Client: The target is the gammaproteobacterial UPF0102 protein SAMN04515663_101604: MAGPVKLPRSNKDSGSEAEKQAAHWLTEQGLIVVARNFRCRQGEIDLIMQDGDTLVFTEVRWRSNPSHGGALASVDHHKQRRLILAARHYLGRHPQYHDRPCRFDVLGMEPDNNNTVRYQWIQNAFYSE

The starting nanobody, numbered sequentially along its chain, is: QVQLVEYGGGSVQAGGYLRLSCVASGSLANLIGMGWYRQAPGKERELVASIAIGGGTAYADSVKGRFTISRDNAKNTVYLQMNSLKPEDTAVYYCAAKFFTGIRYTYWGQGTQVTVSS

A model of the two together, with the target as the first chain:
């Protein structure tokens, strides 16, 4: 059940707030935040979470107009490649994760009628172990 | 294709030292790290030490303070300096090169025997 949350007013103002809300919601699901906004030259990762032993590279997608269903759709090939490259750079700095499972998730977020956020969490959205 | 060649295994007395090296060649663009694993008879292969391409290291608790992993930046070569060797360190030691393309995979060397006698 989503509680009262601060809703983003626009896409350009919403990136940081959406990612904060996504991180919080995922911690309510039992995950632990490892890193936020990891960037390298080839790409970026919104959230890196830990789900038990599994390292989870998470793309956060906010849709201010949910009448168009593409916001919660699968990540396109170009974004997938950039996420994979960023994940490789992250792993190339953190050997403690080299023998742990990892996966890519997408967390879709859209406004609900009750001034709350509807979440769609797609685990193993592409390239799973 | 990736090839790994290990050097430096052998027999020593307890308290002695050995230095292993592993030279990696081939397509290394997706490499995330290299390391050493070992397998004693009747046991599962276990991590000994790893070094990430970006510089971090990890060690098994049983070897901390005795073993040191390092990398030659120019040669795609990883070393394991093994000091204060114990009979419990006797195993086949394998070099591993770890890659990530969205899926993790590992290339393994053929292994080198290390034998520590009491």
């Amino acid at each position: 059940m989503a509680g009262p949350v601060k809703l983003p007013r626009s896409n350009k103002d919403s990136g940081s707030e959406a990612e904060k809300q996504a991180a919080h919601w995922l911690t309510e699901q039992g995950l632990i935040v490892v890193a936020r906004n990891f960037r390298c030259r080839q790409g970026e990762i919104d959230l890196i979470m830990q789900d038990g032993d599994t390292l989870v590279f998470t793309e956060v997608r906010w849709r201010s107009n949910p009448s168009h269903g593409g916001a919660l759709a699968s990540v396109d090939h170009h974004k997938q490649r950039r996420l994979i490259l960023a994940a490789r750079h992250y792993l190339g700095r953190h050997p403690q994760y080299h023998d742990r499972p990892c996966r890519f998730d997408v967390l879709g977020m859209e406004p609900d009628n009750n001034n709350t956020v509807r979440y769609q969490w797609i685990q193993n959205a592409f390239y799973s172990e | 294709q990736v090839q790994l060649v290990e050097y430096g295994g052998g027999s020593v007395q307890a308290g002695g030292y050995l230095r292993l090296s592993c030279v990696a060649s081939g397509s290394l663009a997706n490499l995330i790290g290299m390391g050493w694993y070992r397998q004693a008879p009747g046991k599962e292969r276990e991590l000994v030490a790893s070094i990430a391409i970006g510089g971090g290291t990890a060690y098994a608790d049983s070897v901390k303070g005795r073993f040191t992993i390092s990398r030659d930046n120019a040669k795609n070569t990883v070393y394991l300096q093994m000091n204060s060797l114990k009979p419990e360190d006797t195993a086949v030691y394998y070099c591993a090169a770890k890659f990530f393309t969205g899926i993790r995979y590992t290339y393994w060397g053929q292994g080198t025997q290390v034998t520590v006698s009491s």

Consultant: All structures and outcomes here come from computed predictions, not from binding measurements.

Client: The first step is F100->W + T101->V in the binder's CDR3. F100 rests against the target's A87, R88, L91, C102 and F104, while T101 grazes target I84. What happens?

Consultant: Predicted binding is sharply reduced, and no reliable pose emerges. Tryptophan may be too large for this mostly nonpolar pocket, though the valine could also contribute.

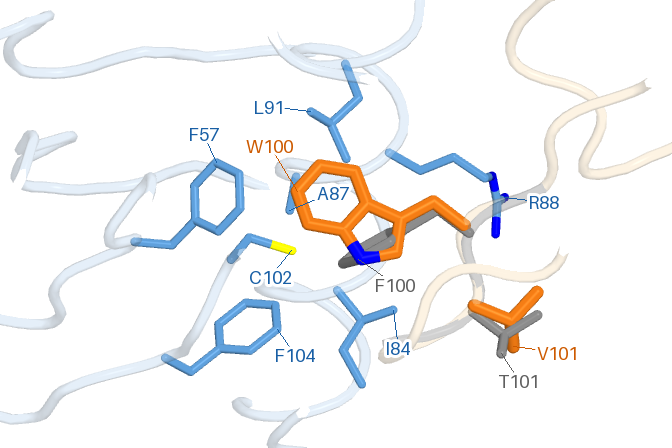
F100->W + T101->V overlaid on the parent's pose near target I84, R88, L91 and F104, with old side chains gray, new ones orange and target residues blue. Dashes in these pictures mark polar contacts in a single prediction; only those that persist from model to model count as bonds in the text.

Client: What about F100->V + T101->F, at the same pocket and its edge?

Consultant: This ranks far lower than the parent, with no dependable pose. Valine probably cannot fill the space phenylalanine occupies, and a ring one position along may be unable to compensate.

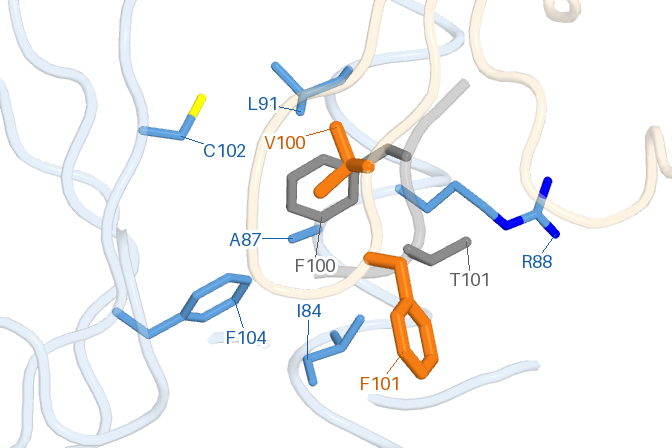
F100->V + T101->F beside target I84, A87, L91 and F104.

Client: Next is A52->Y + R104->P. In CDR2, A52 touches target G92, R93 and P95. In CDR3, R104 hydrogen-bonds to the backbone of target H98 and R100 and touches C102.

Consultant: Predicted affinity falls steeply, and the model cannot place the binder with confidence. Tyrosine may crowd a close approach to the target, while proline gives up arginine's hydrogen-bonding groups and constrains the loop. Either could be responsible.

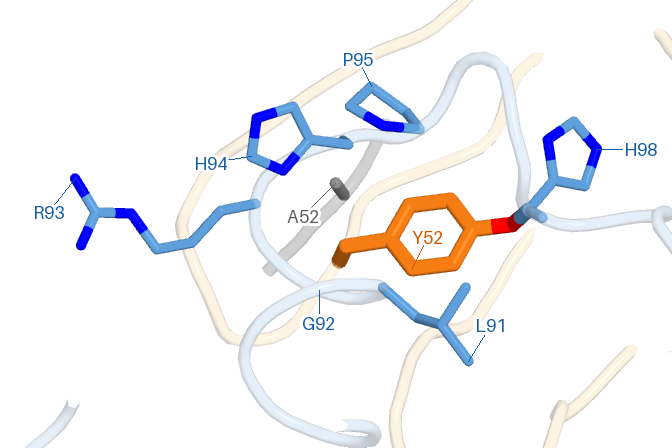
A52->Y near target G92, R93 and P95.

Client: And I32->L + F100->K? I32, in CDR1, lies against target R88, L91 and H98, and F100 sits in its pocket.

Consultant: By the model, this is much less likely to bind, and its pose is uncertain. Lysine would bring a positive charge into greasy surroundings beside target R88. That seems the harsher replacement, but leucine is not tested alone.

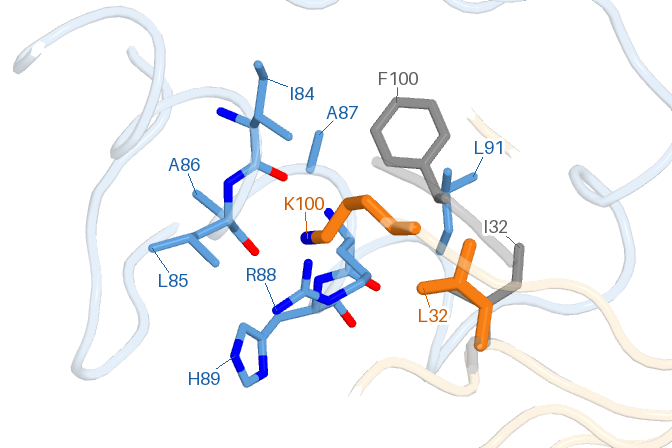
I32->L + F100->K overlaid on the parent's pose by target A87, R88 and L91.

Client: How does G56->L + T57->N fare? Both CDR2 residues only brush target P95.

Consultant: It ranks far lower, without a trustworthy pose. Such light contacts do not explain the loss. Perhaps leucine fits the loop poorly, or the pair alters its shape.

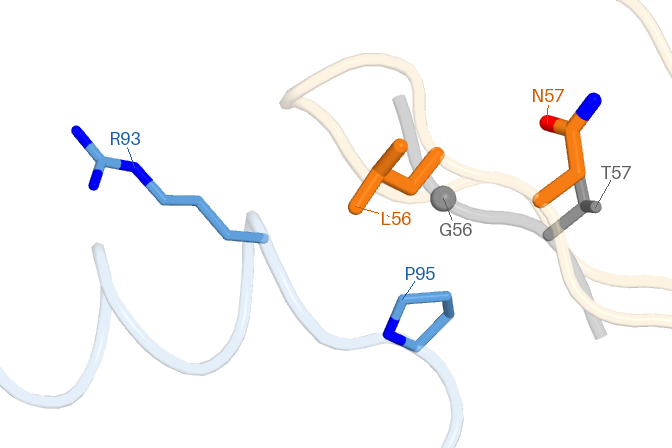
G56->L + T57->N near target R93 and P95.

Client: Now G54->Y + F100->N. G54, in CDR2, shares a backbone-to-backbone hydrogen bond with target G92, and F100 fills the pocket by target L91.

Consultant: Predicted binding is greatly reduced, with no convincing arrangement of the two chains. Asparagine is small and polar for that pocket, and tyrosine might disturb the meeting of the backbones. Their effects cannot be separated.

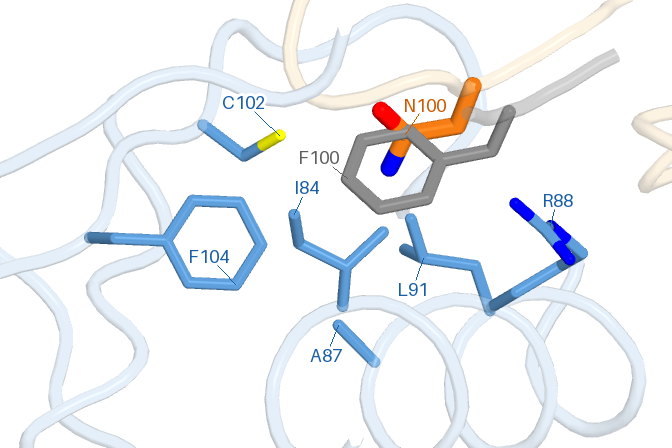
F100->N among target A87, R88, L91 and F104.

Client: What of G33->P + G102->R? The binder's G33, in CDR1, skims target H98, and its G102, in CDR3, skims target I84, F104 and Y127.

Consultant: There is a large fall in predicted affinity, and the pose is unresolved. Glycine permits tight approaches and unusual backbone angles, so these two may matter more than their faint contacts suggest.

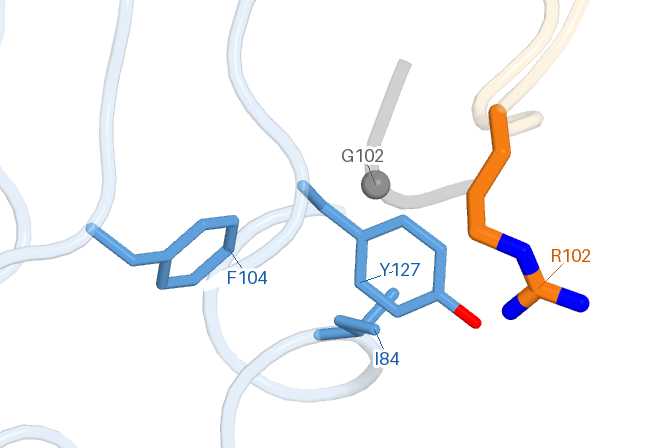
G102->R overlaid on the parent's pose near target I84, F104 and Y127.

Client: Then comes A52->T + I53->W in CDR2. A52 meets target G92, R93 and P95, and I53 leans on G92.

Consultant: The variant is far less likely to bind, by the model, which finds no firm pose. Both replacements add bulk where a target helix ends, so crowding is a plausible cause.

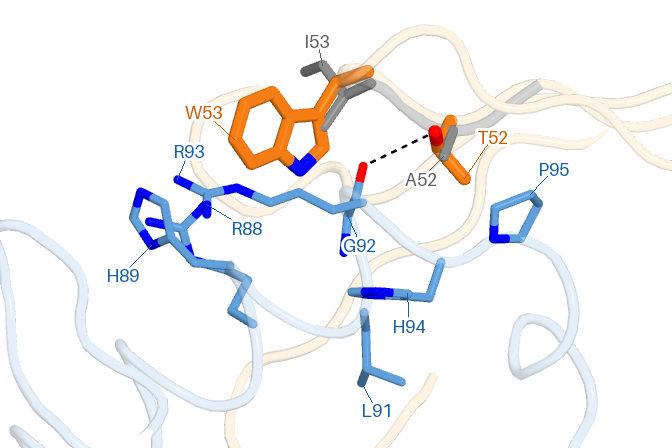
A52->T + I53->W around target G92, R93 and P95.

Client: What does G56->S + T101->Y do? The old residues make glancing contact with target P95 and I84, respectively.

Consultant: It ranks lower, so the starting design remains the parent. S56 hydrogen-bonds to the backbone of target R93 and packs against P95. However, Y101 only grazes target I84 and Y127, and binder I103 loses its packing on Y127. The cost in CDR3 may outweigh the new bond.

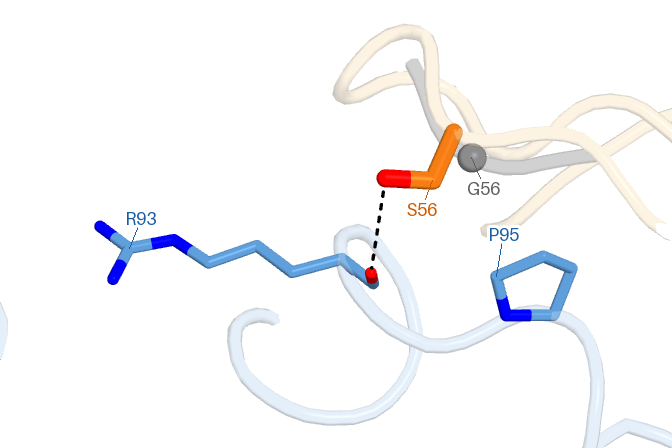
G56->S beside target R93 and P95.

Client: Consider I53->V + Y105->I. I53 touches target G92, while Y105, in CDR3, has no consistent target contact.

Consultant: Predicted binding is improved, and this becomes the parent. V53 still touches G92, and I105 makes no lasting contact either. The contacts leave the gain unexplained, and neither replacement can take sole credit.

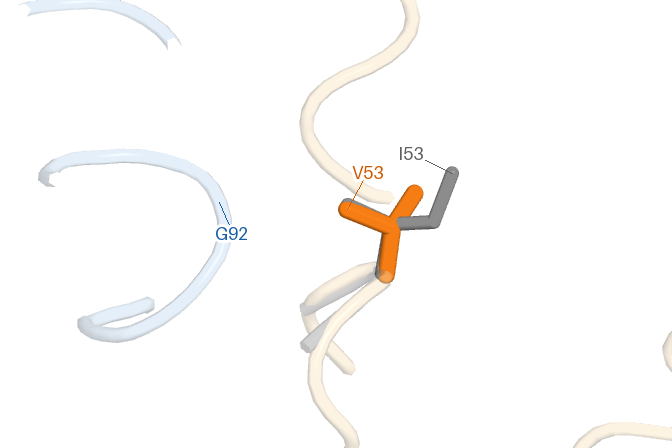
I53->V next to target G92.

Client: On that parent, how about T57->N + F100->Y? T57 brushes target P95, and F100 contacts target A87, R88, L91, C102 and F104.

Consultant: Predicted affinity falls, and the parent stays. N57 still brushes P95, while Y100 keeps the pocket contacts except C102. The added hydroxyl may sit poorly in a nonpolar site, though N57 could share the blame.

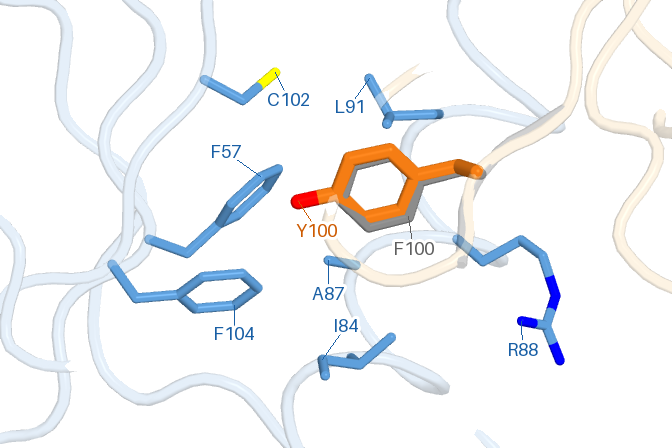
F100->Y among target A87, L91, C102 and F104.

Client: Next, A52->L + R104->Y. In this parent, A52 packs on target P95, and R104 touches target H98 and hydrogen-bonds to the backbone of H98 and R100.

Consultant: That ranks far lower. L52 contacts target G92 through P95, and Y104 packs on target L91, R100 and C102 while bonding to the R100 backbone. Yet binder I32 loses target L91, framework Y37 its packing on target D99, and binder A58 its contact with P95. The new side chains may shift the binder off its seat, gaining local contacts at their neighbors' expense.

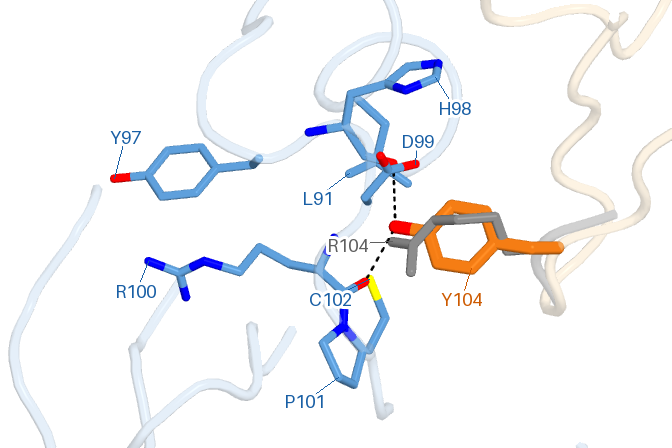
R104->Y near target L91, H98, R100 and C102.

Client: And G54->A + G56->N? G54 has its backbone bond to target G92, and G56 lightly meets target P95.

Consultant: By the model, this is more likely to bind, and both replacements carry forward. A54 keeps the backbone bond and adds packing on target R93. N56 hydrogen-bonds to the R93 backbone and rests against R93 and P95. Serine at 56 makes that bond too, suggesting a compact polar side chain suits the spot, although the gain belongs to the pair.

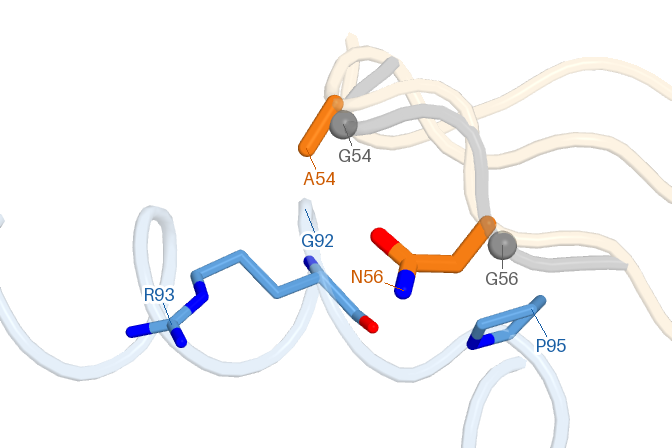
G54->A + G56->N against target G92, R93 and P95.

Client: What about A58->L + R104->I? A58, in CDR2, touches target P95, and R104 hydrogen-bonds to the backbone of target H98 and R100.

Consultant: Predicted affinity rises, making this the parent. L58 covers target P95 and Q96. I104 gives up the hydrogen bonds and packs on target L91, H98 and C102. Binder F100 also gains target I84, while binder K98 stops packing on H98. Broader nonpolar contact probably repays the lost bonds. Since proline and tyrosine at 104 appear in lower-ranking pairs, shape may matter as well.

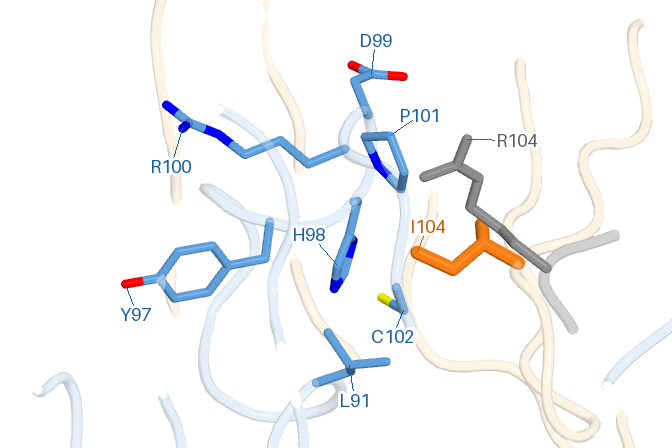
R104->I beside target L91, H98 and C102.

Client: How does I32->H + L58->R compare? I32 lies against target L91 and H98, and L58 against target P95 and Q96.

Consultant: Predicted binding is heavily reduced, no credible pose remains, and the parent is kept. Both replacements put polar groups where nonpolar side chains make contact, which may be the cause.

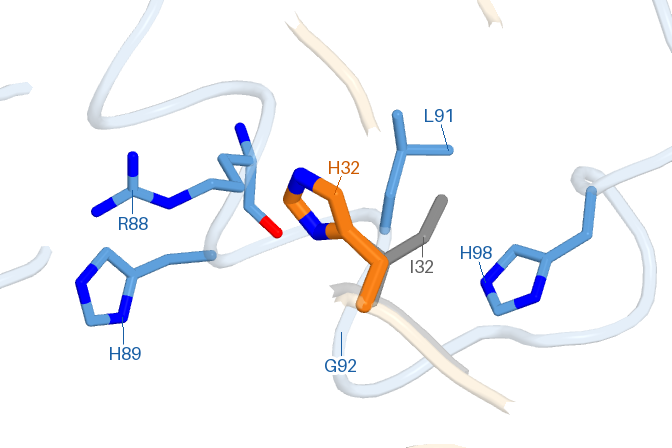
I32->H overlaid on the parent's pose near target R88, L91 and H98.

Client: Which design is best overall?

Consultant: The one carrying I53->V + G54->A + G56->N + A58->L + R104->I + Y105->I. It ranks far higher than the start, with a confidently predicted interface: QVQLVEYGGGSVQAGGYLRLSCVASGSLANLIGMGWYRQAPGKERELVASIAVAGNTLYADSVKGRFTISRDNAKNTVYLQMNSLKPEDTAVYYCAAKFFTGIIITYWGQGTQVTVSS

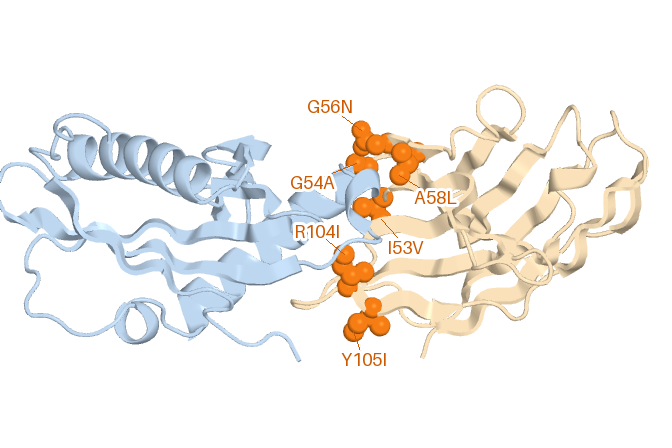
The whole final complex, with the target pale blue, the binder pale orange and side chains that differ from the start as orange spheres.

Client: So what does this target want from a binder?

Consultant: The predictions favor phenylalanine at binder position 100, in the pocket formed by target I84, A87, R88, L91, C102 and F104. Beside it, they favor isoleucines at 32 and 104, covering target L91 and H98.

In CDR2, they favor small residues, A52, V53 and A54, with the latter two bonding backbone to backbone with target G92. Polar N56 reaches the target's R93 backbone, and nonpolar L58 covers its P95 and Q96.

Three polar anchors persist, though no step tests them: binder N30 hydrogen-bonds to target R88, binder Y37 hydrogen-bonds to target D99, and binder K98 forms a salt bridge with D99.

The predictions argue against replacing F100, adding bulk at 52, placing large rings at 53 or 54, introducing polar groups at 32 and 58, or putting proline and arginine in place of G33 and G102. Because every step pairs two replacements, these preferences for individual positions remain inferences.